The target was a Halobacterial output domain-containing protein from Haladaptatus.

Target sequence: MKDHSYPPDVNIEPVFKQHYSQPPSMAVVSAMADALHQPATKIESLSNWTDPVALDSLFENTPEAISGPTVTFEYIGCRVTVSPDSLQIEPLTGDDHD

Starting antibody Fv, numbered sequentially along each chain: VH: QVQLQESGPGLVAPSQSLSITCTVSGFSLTDYNVNWVRQPPGKGLEWLGMILYYGDTRYNSALKSRLSISKDNSKSQVFLKMNSLHTDDTARYYCARSNGNEIAYWGQGTTLTVSS VL: DIVLTQSPASLSASVGETVTITCRASGNILGFFAWYQQKQGKSPQLLVYSGDDLADGVPSRFSGSGSGTQYSLKINSLQPEDFGSYYCQHYWSHPSTFGGGTKLEIK

Folding the sequences together gives this model.
Amino acid sequence: MKDHSYPPDVNIEPVFKQHYSQPPSMAVVSAMADALHQPATKIESLSNWTDPVALDSLFENTPEAISGPTVTFEYIGCRVTVSPDSLQIEPLTGDDHD
Amino acid sequence: QVQLQESGPGLVAPSQSLSITCTVSGFSLTDYNVNWVRQPPGKGLEWLGMILYYGDTRYNSALKSRLSISKDNSKSQVFLKMNSLHTDDTARYYCARSNGNEIAYWGQGTTLTVSS
Amino acid sequence: DIVLTQSPASLSASVGETVTITCRASGNILGFFAWYQQKQGKSPQLLVYSGDDLADGVPSRFSGSGSGTQYSLKINSLQPEDFGSYYCQHYWSHPSTFGGGTKLEIK
């Protein structure tokens, strides 16, 4: 789900945000596939960039879901931020991608 | 013409260390992941680990304390080291390049025998 | 670790038959999955990746299918060159693991 849109201006960077109810690892892969307009099985495995089992475990028992952990990592040239019930994907800018 | 070729000691005594070199050609190690896989005689494939194009490593959980994978990009070489060898480590050892995620190009393998 | 249970362990079939080999994962692997063929004395070769994509040069009589935790390799109209061993592999999480293998023999 997109954030509330601001007045249109020329430099709104593409940011992909969504809520999720799947395990975070699966949600990240599905969201990245959607952002890249590719089938999920055709994109690089998340395991090459982070540990999908560890990621899922981190969010498994978060009784304070609203104030739970936030994790940030790089995946396929993007910065991915995972919160207890939402995630965000944004492209790395300029030299950060190198 | 992607090629990978393993070179190792052939025969090693128990408790010693293994060092196998994988020499690659037809691609740059800065662009592709390389896997190590072994196969004991008459048995199946066992993934040992990989070195990612950017240099990080991933290891088989059961063998992690004994394994080390490294590379020299300028020499087009990937190295597998394994400590504290047992006779159960007798196998054919392969290096193999991923094509994205899947392992698409395999070396011919080199046989290691661990025996007194 | 995700465990792949491959079945059958061995299979005998005649040229021209259709066979199916299965692989069940202990957790969802989202199609991050491949099949390999290994002929006697040779290195493994990739057959199928991403669950159902054929590798270059693989005949169309091979097909992969499945999703989630259940995956299959189907070989239609077996040819003499199809006999050998077959292995499934997942690459969803580390460690990556292989199935125990299926030896396909000529009847």

All structures were modelled, so every effect on binding is a prediction, not a measurement.

Swapping in heavy-chain S98→N + light-chain N28→F gave a stronger predicted binder, which became the running best. In CDR-L1, N28 had only grazed target M26, whereas the phenylalanine packed against it, a natural pairing of hydrophobic groups. In CDR-H3, N98 brushed target D3, where serine had made no steady contact. Heavy-chain Y53 and G100 also gained hydrogen bonds to target E44 and D3, respectively. Neither mutation could be credited alone.

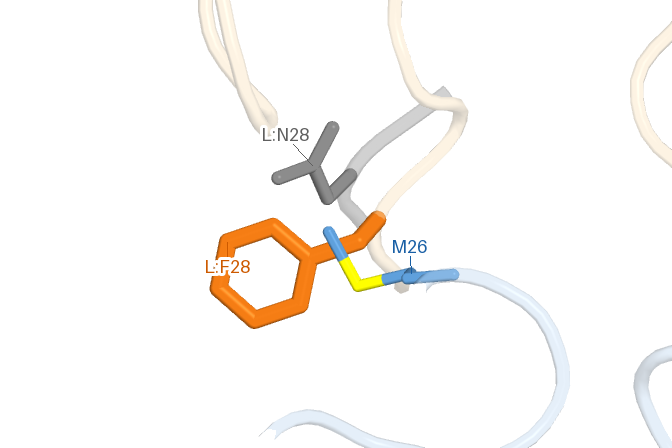
Light-chain N28→F beside target M26, with the old side chain in gray, the new one in orange and target residues in blue. Dashes in these pictures mark polar contacts in a single prediction; the description keeps to bonds found in a majority of the models.

Heavy-chain N101→R was predicted to be highly detrimental to binding relative to the running best. This CDR-H3 asparagine had hydrogen-bonded to the backbone of target I43 and S45 and rested against S45. With arginine, the complex could not be modelled reliably. A short amide probably fitted this target loop better than a long, charged side chain.

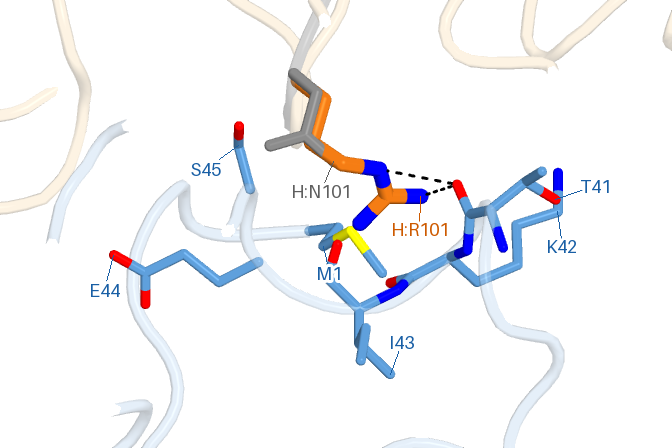
Heavy-chain N101→R with target M1 and T41 through S45.

With heavy-chain L52→F + light-chain Y49→W in place, the modelled binder fell far short of the running best. L52 in CDR-H2 had packed against target N48, and light-chain framework residue Y49 had skimmed target K42. No dependable binding arrangement emerged. Both mutations added bulk, so crowding was a possible cause at either site.

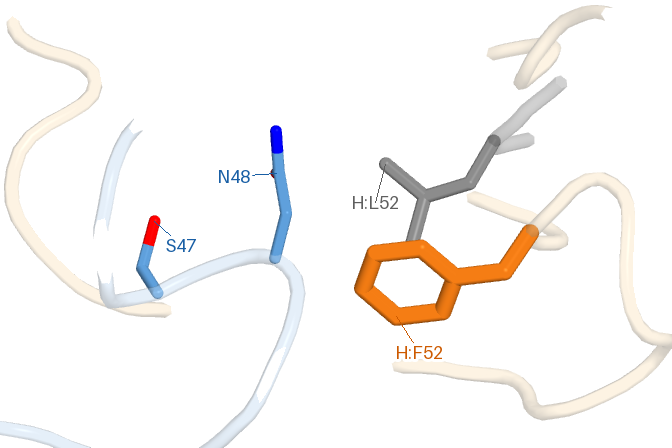
Heavy-chain L52→F near target S47 and N48.

The heavy-chain N101→D variant was expected to bind less strongly than the running best. Aspartate kept the packing and backbone hydrogen bond at target S45 but lost the bond to I43. It resembles asparagine in size but cannot donate a side-chain hydrogen bond, which may explain the loss. The salt bridge between heavy-chain D31 and target K2 also disappeared.

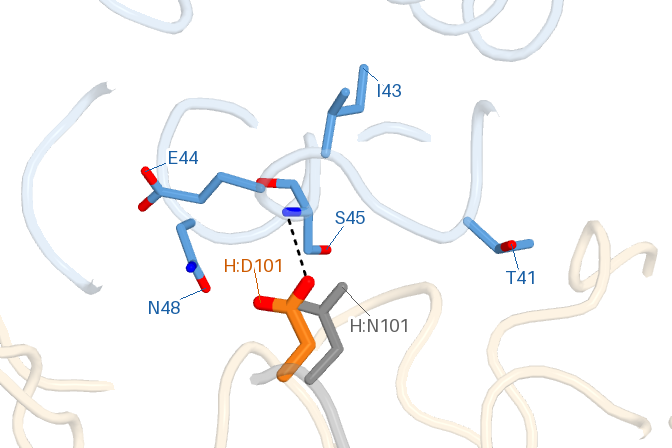
Heavy-chain N101→D with target I43, E44 and S45.

Introducing heavy-chain D31→Y + heavy-chain G100→D left a weaker predicted binder. D31 in CDR-H1 had formed a salt bridge with target K2 and a backbone hydrogen bond with D3, while tyrosine found no lasting partner. In CDR-H3, D100 lost glycine's backbone bond to target D3 and only grazed K42. Either mutation could have loosened the hold on the target's N-terminus.

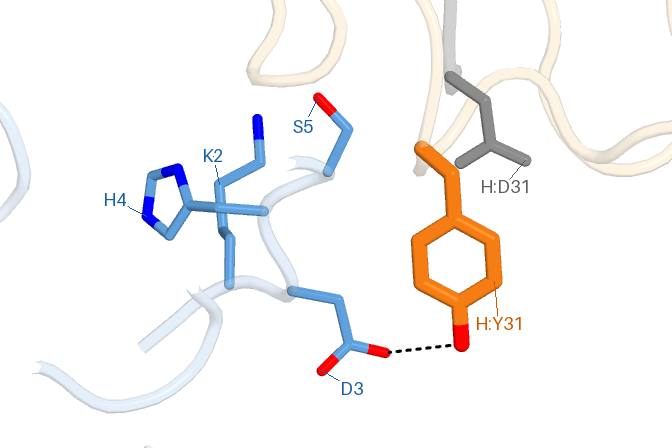
Heavy-chain D31→Y with target K2 through S5.

Heavy-chain Y32→E + light-chain D53→E was predicted to harm binding relative to the running best. Y32 in CDR-H1 had lain against target M1, K2 and D3. Glutamate kept none of this, and neighbouring heavy-chain D31 lost its salt bridge to target K2. In CDR-L2, E53 preserved the salt bridge to target K42. The visible losses were on the heavy chain, but a cost from the longer light-chain acid could not be excluded.

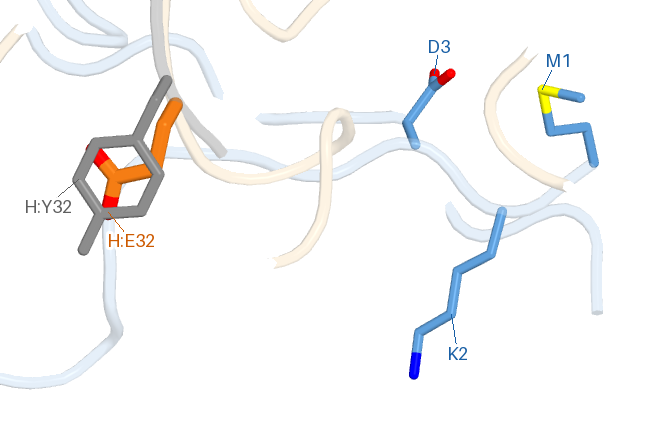
Heavy-chain Y32→E with target M1, K2 and D3.

With light-chain S50→L in place, the binder was computed to underperform the running best by a wide margin. The small CDR-L2 serine had sat at the edge of target T41 and K42, and the leucine variant could not be placed on the target with confidence. There may have been too little room for a larger side chain.

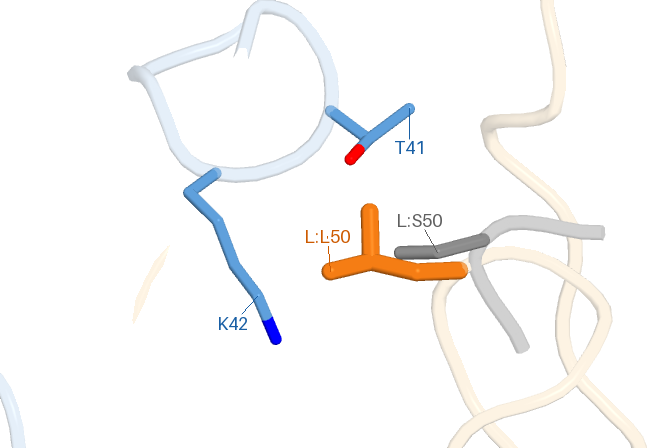
Light-chain S50→L beside target T41 and K42.

The heavy-chain N98→P + light-chain F28→N variant was predicted to bind less strongly. Restoring light-chain asparagine reduced the packing against target M26 to a glancing touch, and heavy-chain P98 lost the faint contact with target D3. Heavy-chain Y53 also let go of target E44. The result was consistent with a useful aromatic at light-chain 28, although proline could also have altered the CDR-H3 backbone.

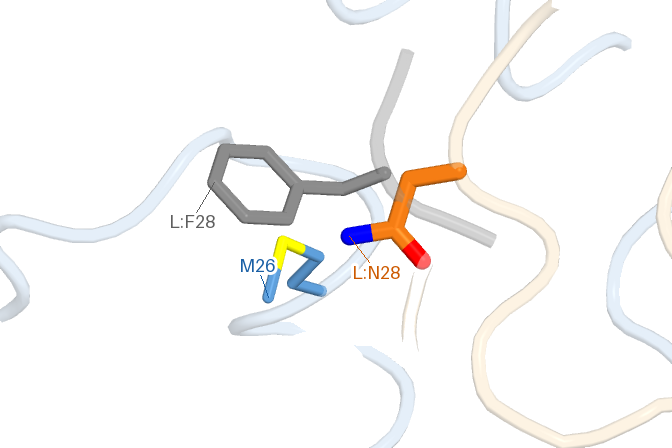
Light-chain F28→N beside target M26.

Swapping in heavy-chain Y32→H + heavy-chain N101→D weakened predicted binding. H32 engaged target H4 and S5 in place of M1 through D3. D101 gained a hydrogen bond to target Y6 but again lost the one to the I43 backbone. New contacts along the target's N-terminal segment apparently did not make up for those given up.

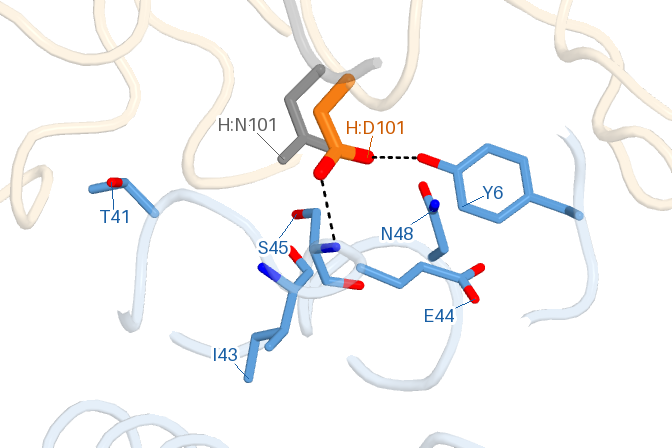
Heavy-chain N101→D with target Y6 and I43 through S45.

Heavy-chain Y54→R was predicted to benefit binding and was carried forward into the running best. The CDR-H2 arginine kept the hydrogen bond to the backbone of target N48 and added packing against W49. Arginine's long chain and flat, positive tip suit a tryptophan ring, which may have helped. Heavy-chain R58 also gained a bond to the target S47 backbone, while heavy-chain D31 and G100 lost their respective polar links to target K2 and D3.

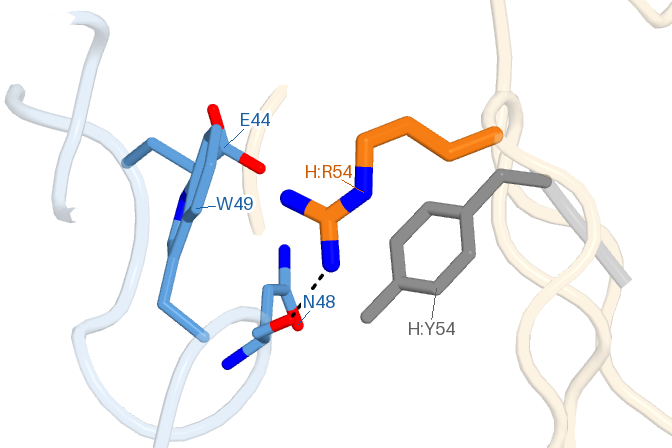
Heavy-chain Y54→R with target E44, N48 and W49.

With heavy-chain N101→R placed in this new background, the modelled binder fell far below the running best. Arginine bonded to the backbone of target T41 and I43, abandoning asparagine's contacts with Y6, E44 and S45. Light-chain F32 lost its packing against target T41, and light-chain D53 lost its salt bridge to target K42. The longer side chain seemed to overshoot its site and disturb its neighbours.

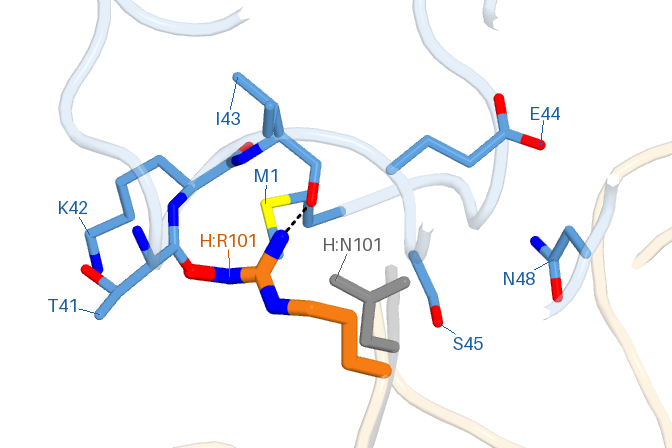
Heavy-chain N101→R with target T41 through S45 and N48.

The light-chain Y91→R variant was expected to bind less strongly than the running best. The CDR-L3 tyrosine had only brushed target S45 and S47, whereas R91 hydrogen-bonded to both through its backbone. These added contacts did not explain the decline.

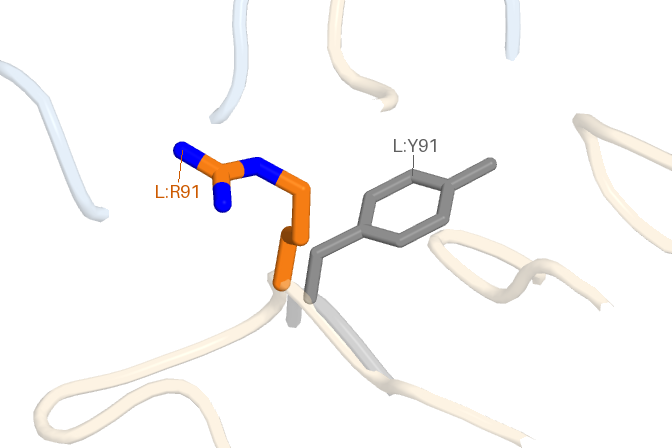
Close-up of light-chain Y91→R.

Introducing heavy-chain R54→Y + heavy-chain N98→P produced a weaker predicted binder. Here tyrosine kept both the bond to target N48 and the packing against W49, so touching W49 was not enough to explain arginine's earlier advantage. Neither residue at heavy-chain 98 held a steady contact. As in the earlier P98 variant, heavy-chain Y53 lost target E44, hinting at an indirect effect of proline.

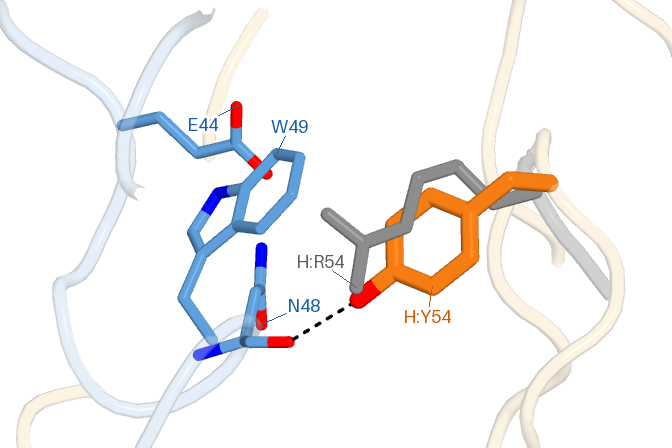
Heavy-chain R54→Y with target E44, N48 and W49.

Heavy-chain Y53→T was predicted to be about neutral for binding and was not kept. The CDR-H2 tyrosine had packed against target Y6 and E44 and hydrogen-bonded to E44, while threonine made no stable contact. Light-chain W92 and H94 gained bonds to target S47 and N48, respectively. Either these compensated, or the tyrosine's contacts had contributed little.

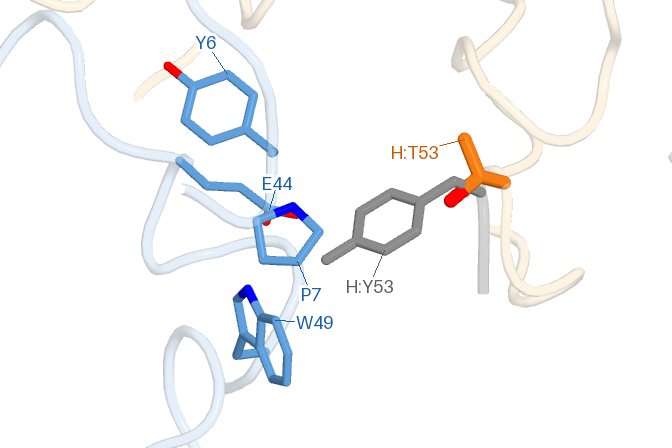
Heavy-chain Y53→T with target Y6, P7, E44 and W49.

With light-chain L30→P + light-chain S50→R in place, the binder was computed to trail the running best badly. In CDR-L1, proline gave up leucine's packing against target M26. R50 pressed against target T41 and K42, setting its positive charge beside the lysine's, and the salt bridge from light-chain D53 to K42 broke. Lost hydrophobic contact and charge repulsion were both plausible causes.

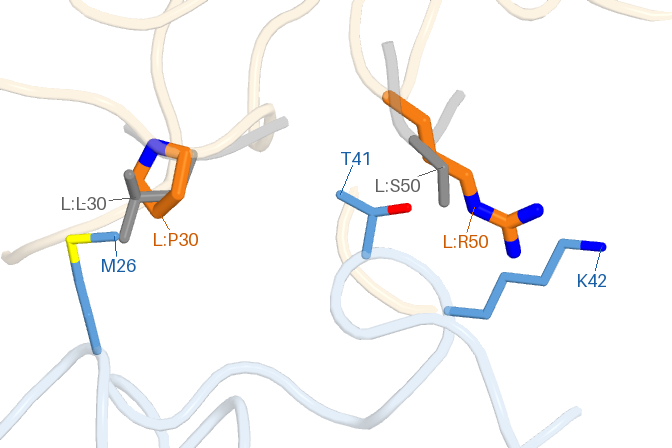
Light-chain L30→P + light-chain S50→R with target M26, T41 and K42.

The heavy-chain Y32→E + heavy-chain Y53→H variant was predicted to bind about as strongly as the running best, which stayed unchanged. Y32 had contacted target D3, H4 and S5, and Y53 had contacted target Y6 and E44. Neither replacement held on to the target. Both tyrosines therefore seemed dispensable in this background, a reason not to blame the earlier Y32→E variant's decline on that mutation alone.

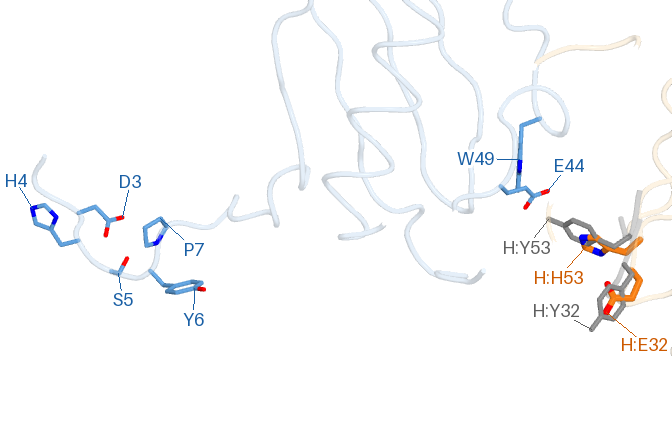
Heavy-chain Y32→E + heavy-chain Y53→H with target D3 through P7, E44 and W49.

Swapping in light-chain Y49→H left predicted binding much like that of the running best, and the mutation was not retained. Both rings made only marginal contact with target K42, as might be expected of a peripheral framework position. Heavy-chain D31, N33 and Y53 picked up contacts with target D3 without evident benefit.

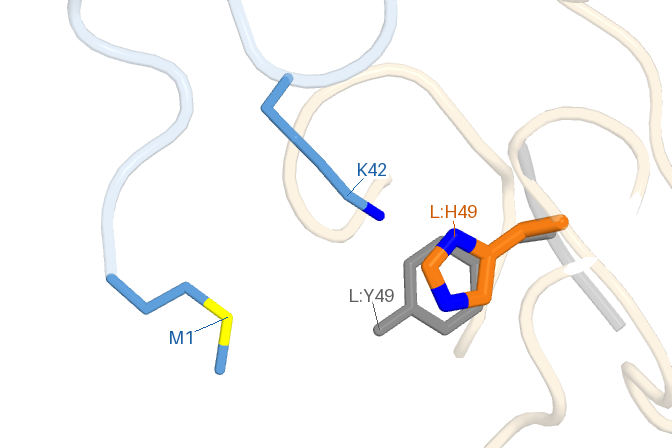
Light-chain Y49→H near target M1 and K42.

Light-chain F32→E + light-chain H94→K was predicted to improve binding, and this variant became the running best. In CDR-L1, F32 had packed against target A40, T41 and S45, whereas glutamate kept only S45 and added a hydrogen bond to it. In CDR-L3, lysine replaced histidine's packing against target S47 with a hydrogen bond. Heavy-chain G100 also regained its backbone bond to target D3. Polar partners plausibly suited the two target serines, though the mutations were not tried separately.

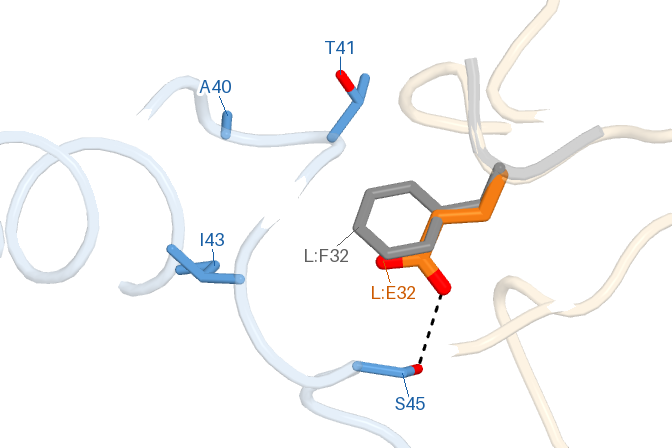
Light-chain F32→E with target A40, T41, I43 and S45.

The best design overall carried heavy-chain S98→N + Y54→R and light-chain N28→F + F32→E + H94→K. It was predicted to bind far better than the starting antibody, with a confidently modelled interface.

Final sequence: VH: QVQLQESGPGLVAPSQSLSITCTVSGFSLTDYNVNWVRQPPGKGLEWLGMILYRGDTRYNSALKSRLSISKDNSKSQVFLKMNSLHTDDTARYYCARNNGNEIAYWGQGTTLTVSS VL: DIVLTQSPASLSASVGETVTITCRASGFILGEFAWYQQKQGKSPQLLVYSGDDLADGVPSRFSGSGSGTQYSLKINSLQPEDFGSYYCQHYWSKPSTFGGGTKLEIK

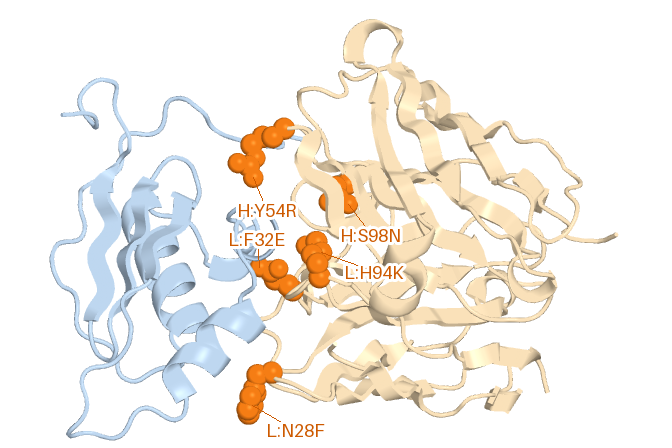
The whole final complex, with the target in pale blue, the binder in pale orange and side chains that differ from the start as orange spheres.

Overall, the predictions favored a binder that met the target stretch from I43 to N48 with well-placed hydrogen bonds. The clearest preference was for asparagine at heavy-chain 101, facing the backbone of target I43 and S45. Arginines at heavy-chain 54 and 58 reached the target backbone around S47 and N48, with R54 also lying against W49 and heavy-chain L52 against N48. Light-chain E32 and K94, favored as a pair, supplied polar partners for target S45 and S47.

Beside this polar stretch, the favored design covered target S25, M26, V29 and P52 with hydrophobic light-chain F28, L30 and W92. It kept a small serine at light-chain 50 next to target T41, and an aspartate at light-chain 53 opposite target K42. Contacts with the target's N-terminus shifted between variants and were a less dependable guide, and heavy-chain 53 tolerated replacement.

The predictions argued against arginine or aspartate at heavy-chain 101, bulk at light-chain 50 and arginine at light-chain 91. Positive charge beside target K42, proline at heavy-chain 98 or light-chain 30, and larger aromatics at heavy-chain 52 and light-chain 49 also looked unfavorable, though each was seen only alongside another mutation.